# Design review: a nanobody against a bacterial DUF218 domain-containing protein

Target sequence: MPSSDADLNTVARFLARRDELEPVDLIVLLGSSLLVTAKAAAEALDQGLADEILVSGGIGHSTPWLYESVRGCPDLNSIPVDGRPEAEIIADVLTVRHGVPAEKILIENRSTNCGSNALECKRLLADLGRSPRSLLLIQDPTMQRRTHASFERSWRGEAAPQFISHAPFVPEMVDGVLHPEDQWPFERFLSLLLGEIPRLQDAPAGYGPKGRDFIEHVDIPREVMDAHARVSTT

Starting nanobody sequence: QVQLQESGGGLVQAGGSLRLSCAASGYTDGINVMGWYRQAPGKEREFVAAITRGGITRYADSVKGRFTISRDNAKNTVYLQMNSLKPEDTAVYYCAANSIYPDGYRYWGQGTQVTVSS

Folding the sequences together gives this model.
Amino acid sequence: MPSSDADLNTVARFLARRDELEPVDLIVLLGSSLLVTAKAAAEALDQGLADEILVSGGIGHSTPWLYESVRGCPDLNSIPVDGRPEAEIIADVLTVRHGVPAEKILIENRSTNCGSNALECKRLLADLGRSPRSLLLIQDPTMQRRTHASFERSWRGEAAPQFISHAPFVPEMVDGVLHPEDQWPFERFLSLLLGEIPRLQDAPAGYGPKGRDFIEHVDIPREVMDAHARVSTT
Amino acid sequence: QVQLQESGGGLVQAGGSLRLSCAASGYTDGINVMGWYRQAPGKEREFVAAITRGGITRYADSVKGRFTISRDNAKNTVYLQMNSLKPEDTAVYYCAANSIYPDGYRYWGQGTQVTVSS
Repeated sequence: MPSSDADLNTVARFLARRDELEPVDLIVLLGSSLLVTAKAAAEALDQGLADEILVSGGIGHSTPWLYESVRGCPDLNSIPVDGRPEAEIIADVLTVRHGVPAEKILIENRSTNCGSNALECKRLLADLGRSPRSLLLIQDPTMQRRTHASFERSWRGEAAPQFISHAPFVPEMVDGVLHPEDQWPFERFLSLLLGEIPRLQDAPAGYGPKGRDFIEHVDIPREVMDAHARVSTT
Repeated sequence: QVQLQESGGGLVQAGGSLRLSCAASGYTDGINVMGWYRQAPGKEREFVAAITRGGITRYADSVKGRFTISRDNAKNTVYLQMNSLKPEDTAVYYCAANSIYPDGYRYWGQGTQVTVSS
């Protein structure tokens, strides 16, 4: 029987969607508590995968953890956090830590969740007269797959951009230790990881078309459903 | 909304034991992780222990081997058994719960005082 580490890893590998990288019209950096996502976006920009980064995120469930992440970094102590939208804080991280010029950063700061991230990004791009044909989506690895489906949902029935997902890493449990270390408080990681499967499941309580209709349908492999069930139920 | 009510705090001599309880009420169907944090005067709130609905546990290094977290899913109640208490364990202990719906918001109790005298 697989250990709980193995079951957590099965779920994590599924959630942390990582498509093949290629040049895109725009990098979209979704708000979370993980400063490594800003690093990944800055690296994609530096490698020439796009010329701009759109940072998306208002105040939501990850905001208090983002505040803690920034406060824990001495090199970021010039960045005020309290009461600020995630996108504004993360844009400051891009400029202060990663040297990204402010003119290469677009900000969407009204959204409160992955679904509203996608809708507000679409709205902002339309208001700016922009019609990107491809988007690179960078998010917390636990939310990456749902974020992709949220963006697909926002363009349902329309000519959509190509969406490319890039979780910055794949979380892995090894001998009870989460790698890479120090990305989340462990209880936060567990809550996010194990909560995503019910959200993705296309059922009345979930976020798919048969439920809240916030995302396009996501096929969840039986192996992933079984691993999740073994570690989530009593 | 979720409401959390802690109980079981008090005054105890060093080396003694206490058991904290935290009952969740309201919309509890989506709670997937419950845990304990503590805050001593003049310090930041720090993690103590957490447990998932499926029984996965995590402890702060400072309490490993002395504290045990458990939960009763039918009662939506989490317990913290605190043994071999030290004056450094003196703090207000807060219950926390994380919910699947909406998107992983965390809820806090009002806290219960634990005082460990030498």

The site on this DUF218 domain-containing protein is largely helical and centers on the target's stretch from Phe186 to Arg199. The nanobody's CDR1 sits over target Ser191, CDR2 lies against target Leu8, Phe186, Leu190 and Val231, and the framework meets target Glu187. CDR3 spreads from target His61 and Trp65 across to Arg199 and Tyr207. Residues are numbered sequentially along each chain, not by an antibody scheme.

All structures and binding effects described here are computed, and none is measured.

## 1. Thr52 to Ala

Replacing Thr52 with Ala in CDR2 is predicted to strengthen binding greatly over the starting design. Either side chain rests on target Leu190, and with Ala in place, binder Ile56 also reaches target Ser4. A small nonpolar group probably suits this leucine surface better than a branched one bearing a hydroxyl. This candidate becomes the current lead.

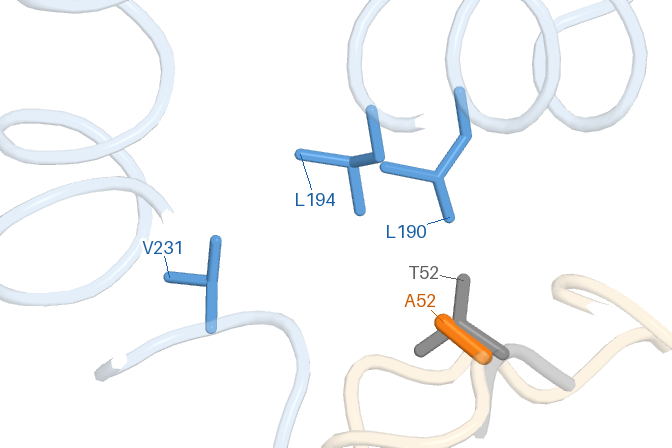
Thr52 to Ala, with the old side chain in gray, the new one in orange, and target Leu190, Leu194 and Val231 in blue. Only one of the repeated predictions is pictured each time, with dashes for its possible hydrogen bonds; some don't hold up in repeat predictions, and the text doesn't count them.

## 2. Asn32 to Asp and Asp103 to Ala

For Asn32 to Asp in CDR1 with Asp103 to Ala in CDR3, the prediction is strongly unfavorable. In the current lead, Asn32 hydrogen-bonds to the backbone and side chain of target Ser191, while Asp103 forms salt bridges with target Arg146 and Arg199. The candidate has no reliable placement on the target. Losing the amide's hydrogen-bond donor at 32 or the charge at 103 could each be responsible, and neither replacement is kept.

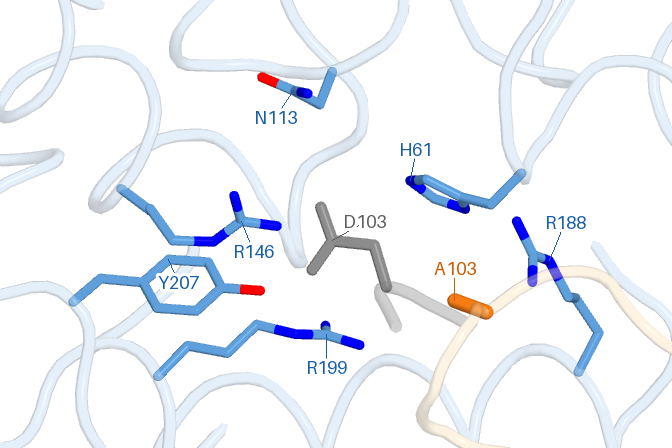
Asp103 to Ala, among target residues including His61, Arg146, Arg199 and Tyr207.

## 3. Asn98 to Phe and Ile100 to Tyr

With Asn98 to Phe and Ile100 to Tyr in CDR3, the complex is expected to form much more readily. Asn98 touches only target Ser191, whereas Phe also lies against target Trp65, Glu187 and Arg188. Tyr100 covers target Gly195 and Pro198 as Ile does, keeping the backbone hydrogen bond to target Arg199 but not the packing against it.

Nearby, binder Tyr101 and Pro102 gain hydrogen bonds to target Arg212 and Tyr207 respectively, while binder Asp103 loses its salt bridges. Broader aromatic packing plausibly outweighs that loss, though neither replacement can be credited alone. Both enter the current lead.

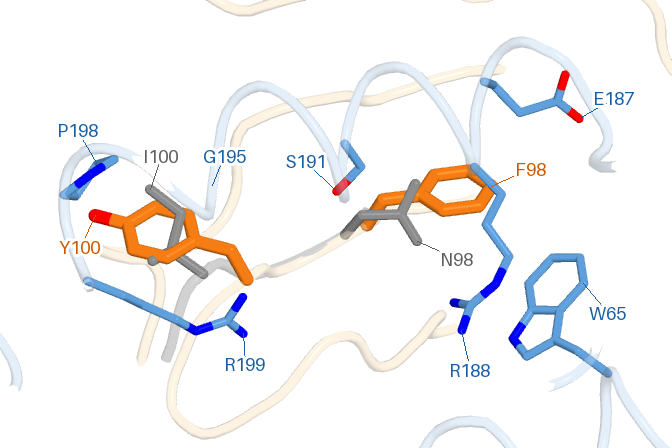
Asn98 to Phe and Ile100 to Tyr, with target Trp65, Glu187, Arg188, Ser191, Gly195, Pro198 and Arg199.

## 4. Val33 to Arg

Applied to the current lead, Val33 to Arg is computed to disfavor binding heavily. This CDR1 valine nestles against target Leu190 and Ser191, and the Arg version yields no dependable model of the complex. A long, charged side chain probably cannot fit so close to the helix. Val33 stays.

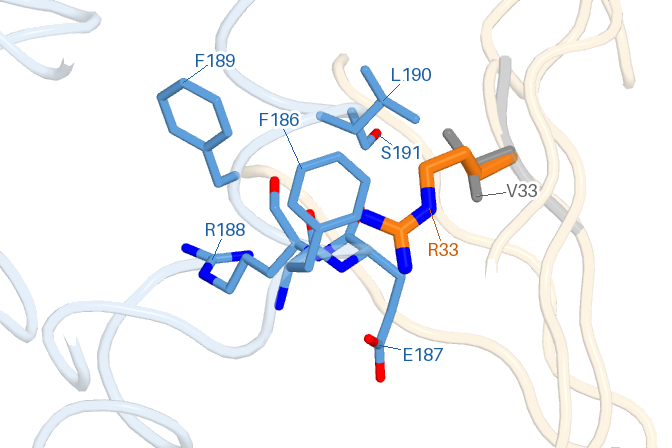
Val33 to Arg, overlaid on the earlier design's pose beside target Phe186 through Ser191.

## 5. Tyr105 to Phe

It would seem that Tyr105 to Phe leaves predicted affinity about where it was. Either ring at this CDR3 position leans on target His61, which suggests that the hydroxyl contributes little. The current lead keeps Tyr105.

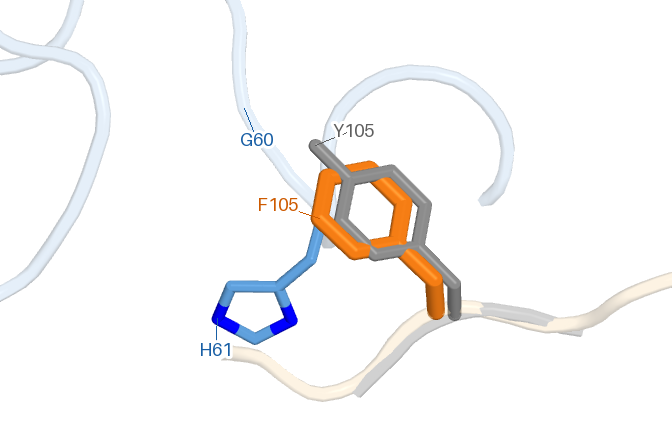
Tyr105 to Phe, next to target Gly60 and His61.

## 6. Asn32 to Leu and Gly54 to Tyr

Modeling suggests that Asn32 to Leu with Gly54 to Tyr loosens binding sharply. Leu cannot reproduce the hydrogen bonds from Asn32 to target Ser191. Gly54, in CDR2, only grazes the target's last residues, Val231 to Thr234, where a bulky ring may lack room. The candidate's position on the target is uncertain, and this pairing cannot separate the two effects. Both replacements are dropped.

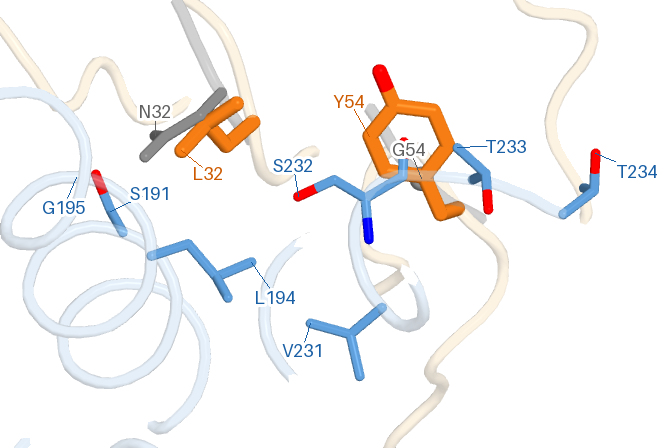
Asn32 to Leu and Gly54 to Tyr, with target Ser191, Leu194, Gly195 and Val231 through Thr234.

## 7. Phe98 to Tyr and Ser99 to His

Phe98 to Tyr with Ser99 to His is predicted to leave binding essentially unchanged. Tyr98 meets the same target residues as Phe, so the ring appears to be what matters. Ser99 skims target Ser191, while His makes no lasting contact. A new backbone hydrogen bond from binder Pro102 to target Arg199 brings no evident benefit, and the current lead stands.

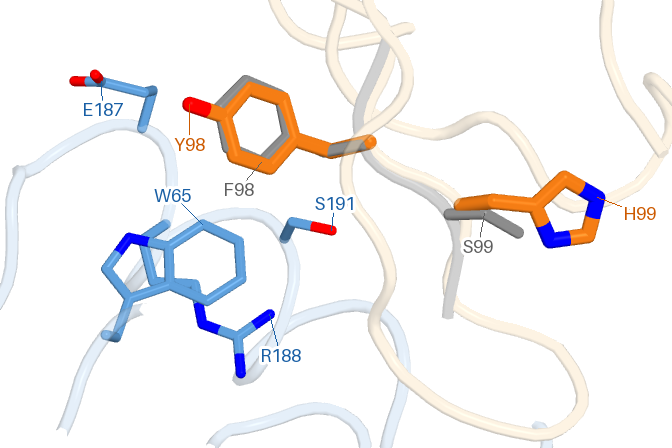
Phe98 to Tyr and Ser99 to His, with target Trp65, Glu187, Arg188 and Ser191.

## 8. Ile56 to Thr and Tyr100 to Asn

The computed effect of Ile56 to Thr with Tyr100 to Asn is highly unfavorable. In the current lead, Ile56 sits among target Ser4, Leu8, Leu190 and Val231, and Tyr100 covers target Gly195 and Pro198. No convincing bound arrangement emerges for the candidate. Smaller, polar side chains likely serve these mostly nonpolar patches poorly, although either replacement could account for most of the loss. Neither is adopted.

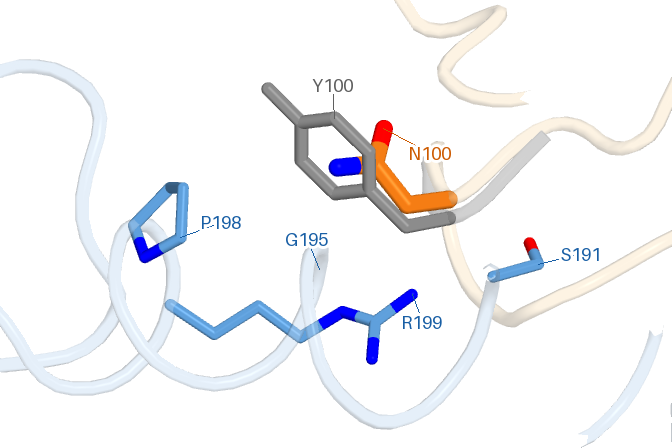
Tyr100 to Asn, with target Ser191, Gly195, Pro198 and Arg199.

## 9. Tyr101 to Phe

After Tyr101 to Phe in CDR3, the complex is expected to form about as readily. The ring stays against target Tyr207, and the hydrogen bond to target Arg212 gives way to packing on that same residue. The bond therefore looks dispensable, but the current lead retains Tyr101.

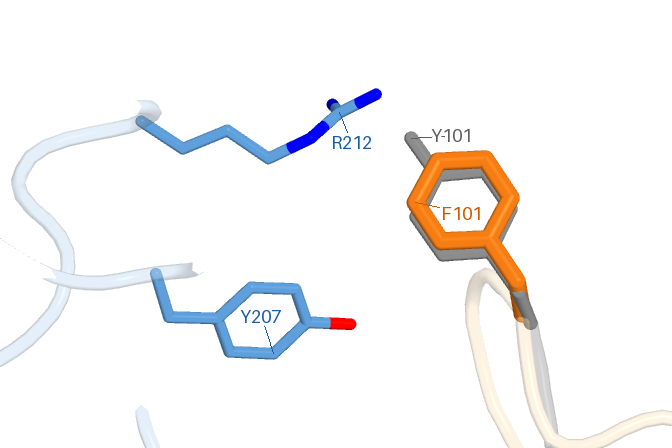
Tyr101 to Phe, beside target Tyr207 and Arg212.

## 10. Asn32 to Gln

Made in the current lead, Asn32 to Gln strongly disfavors binding in the prediction. Gln touches target Leu194 instead of hydrogen-bonding to target Ser191, and binder Phe98 loses contact with target Arg188. The amide is preserved, so the likely problem is reach: an extra methylene carries it out of register with the serine. Asn32 stays.

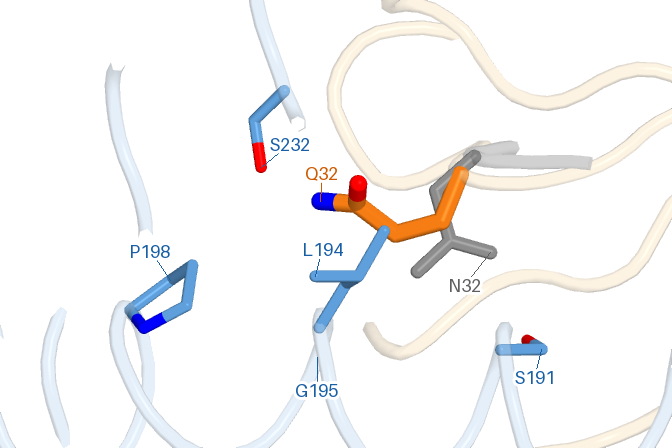
Asn32 to Gln, with target Ser191, Leu194, Gly195, Pro198 and Ser232.

## 11. Ser99 to Asp

Ser99 to Asp appears to leave computed affinity roughly level. Asp has no stable partner on the target, and the backbone hydrogen bond from binder Pro102 to target Arg199 appears again. Together with the His result, this suggests that side chain 99 has little part in the interface. The replacement is not carried forward.

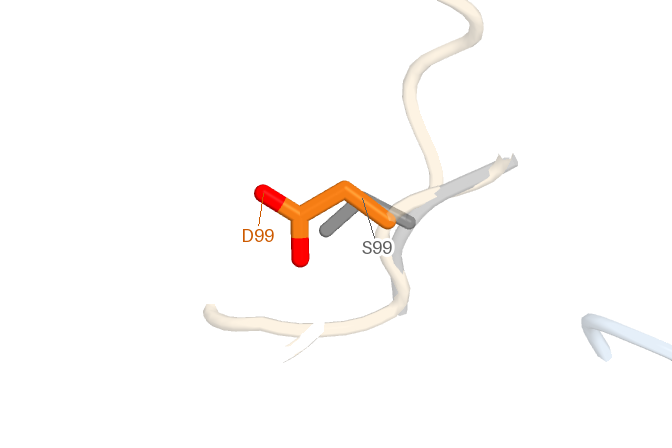
Ser99 to Asp, with no target residue near enough to be drawn.

## 12. Tyr105 to Val

The modeled complex suggests that Tyr105 to Val does not appreciably change binding. Val still reaches target His61, although binder Gly104 loses its backbone hydrogen bond to target Arg188. The His61 contact apparently needs no aromatic ring. The current lead is unchanged.

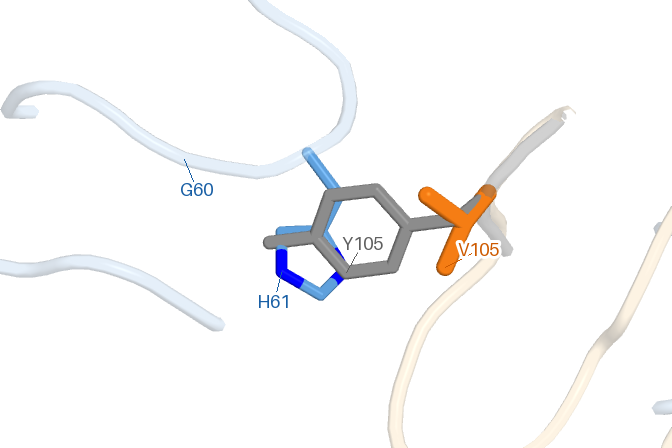
Tyr105 to Val, next to target Gly60 and His61.

## 13. Gly54 to Gln

Gly54 to Gln is predicted to weaken binding severely. The candidate cannot be placed with confidence, and glycine's faint contact with the target's chain end does not explain so large a loss. A side chain here may crowd that segment, or the CDR2 turn may need a backbone shape that glycine adopts most easily. Both readings also fit the Tyr54 candidate. Gly54 is retained.

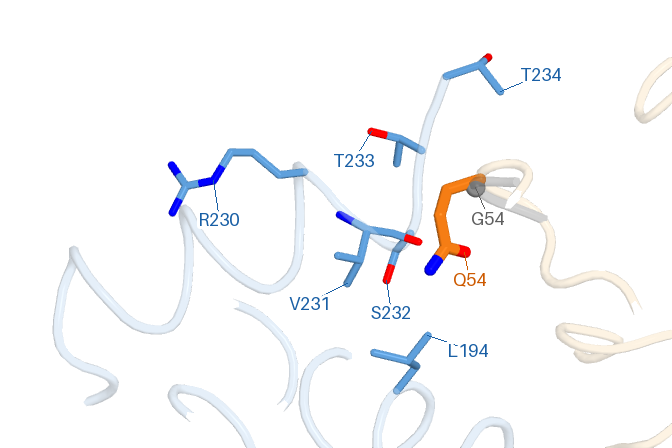
Gly54 to Gln, overlaid on the earlier design's pose with target Leu194 and Arg230 through Thr234.

## 14. Asn32 to Leu

For Asn32 to Leu alone, the prediction is unfavorable. Like Gln, Leu trades the hydrogen bonds with target Ser191 for contact with target Leu194, and binder Phe98 again loses target Arg188. Nonpolar packing seems a poor substitute for those bonds. The setback is smaller than in candidate 6, which suggests that Tyr54 adds a penalty there. The current lead keeps Asn32.

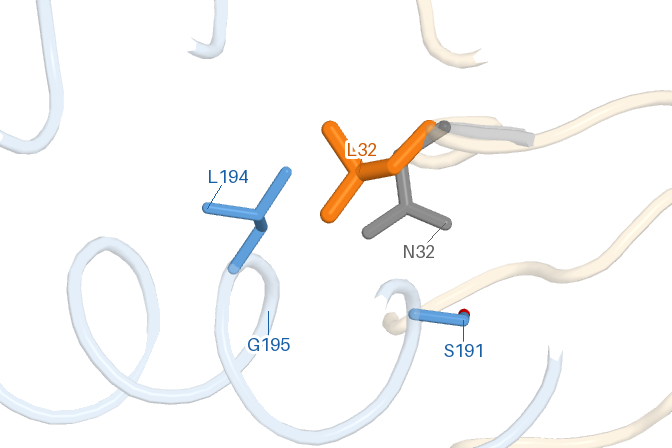
Asn32 to Leu, with target Ser191, Leu194 and Gly195.

## 15. Pro102 to Leu

Applied to the current lead, Pro102 to Leu is predicted to favor binding. This CDR3 position gives up its backbone hydrogen bond to target Tyr207 and settles against target His61. Binder Tyr101 gains contact with target Arg199, and binder Asp103 meets target Met143 and recovers its salt bridge to target Arg146. Binder Gly104 loses its backbone bond to target Arg188. Besides adding nonpolar contact, removing proline's constraint may let the loop seat better. Leu102 is kept.

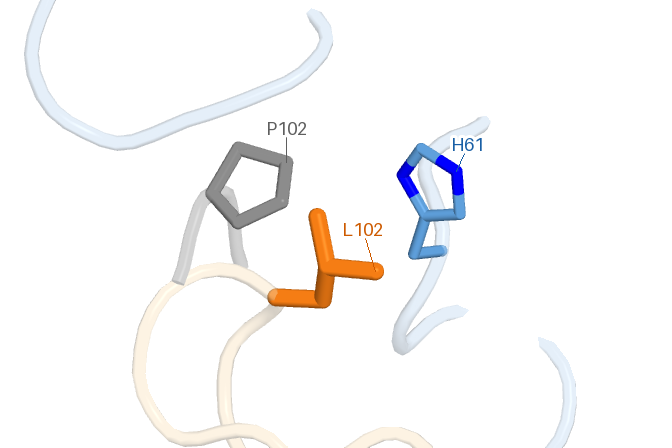
Pro102 to Leu beside target His61, with the previous binder overlaid on the new pose.

## The resulting design

Candidate 15 is the best overall, carrying Thr52 to Ala, Asn98 to Phe, Ile100 to Tyr and Pro102 to Leu. It is predicted to bind far better than the starting nanobody, with a confidently modeled interface.

Final sequence: QVQLQESGGGLVQAGGSLRLSCAASGYTDGINVMGWYRQAPGKEREFVAAIARGGITRYADSVKGRFTISRDNAKNTVYLQMNSLKPEDTAVYYCAAFSYYLDGYRYWGQGTQVTVSS

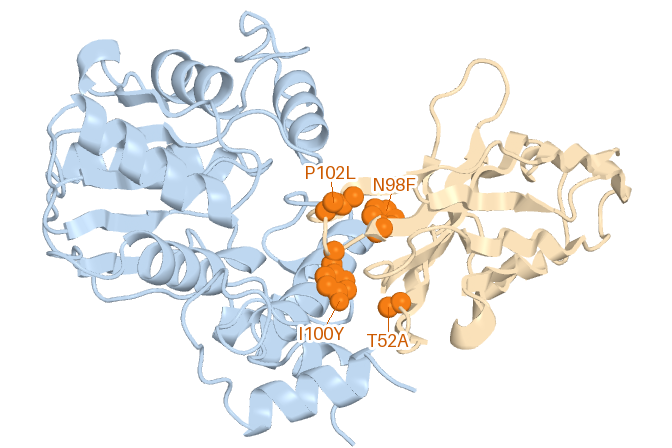
The whole final complex, with the target in pale blue, the binder in pale orange, and side chains that differ from the start as orange spheres.

## What this target wants from a binder

The predictions favor a precise polar contact with target Ser191, surrounded by close nonpolar packing. On the binder, that means Asn at 32, compact residues at 33 and 52 (Val and Ala), and Gly at 54. They also favor aromatic rings at 98 and 100 and hydrophobic Ile at 56, though that evidence comes only from paired replacements.

Further along CDR3, Leu is preferred to Pro at 102. Binder Asp103 pairs with target Arg146 and Arg199 in the final model, but it also lies near the like-charged target Glu196 and is never varied alone. Binder positions 99, 101 and 105 tolerate the replacements tried without a predicted gain.

The predictions argue against lengthening Asn32 or removing its amide, placing a long charged residue at 33, adding bulk at 54, and making 56 and 100 smaller and polar together.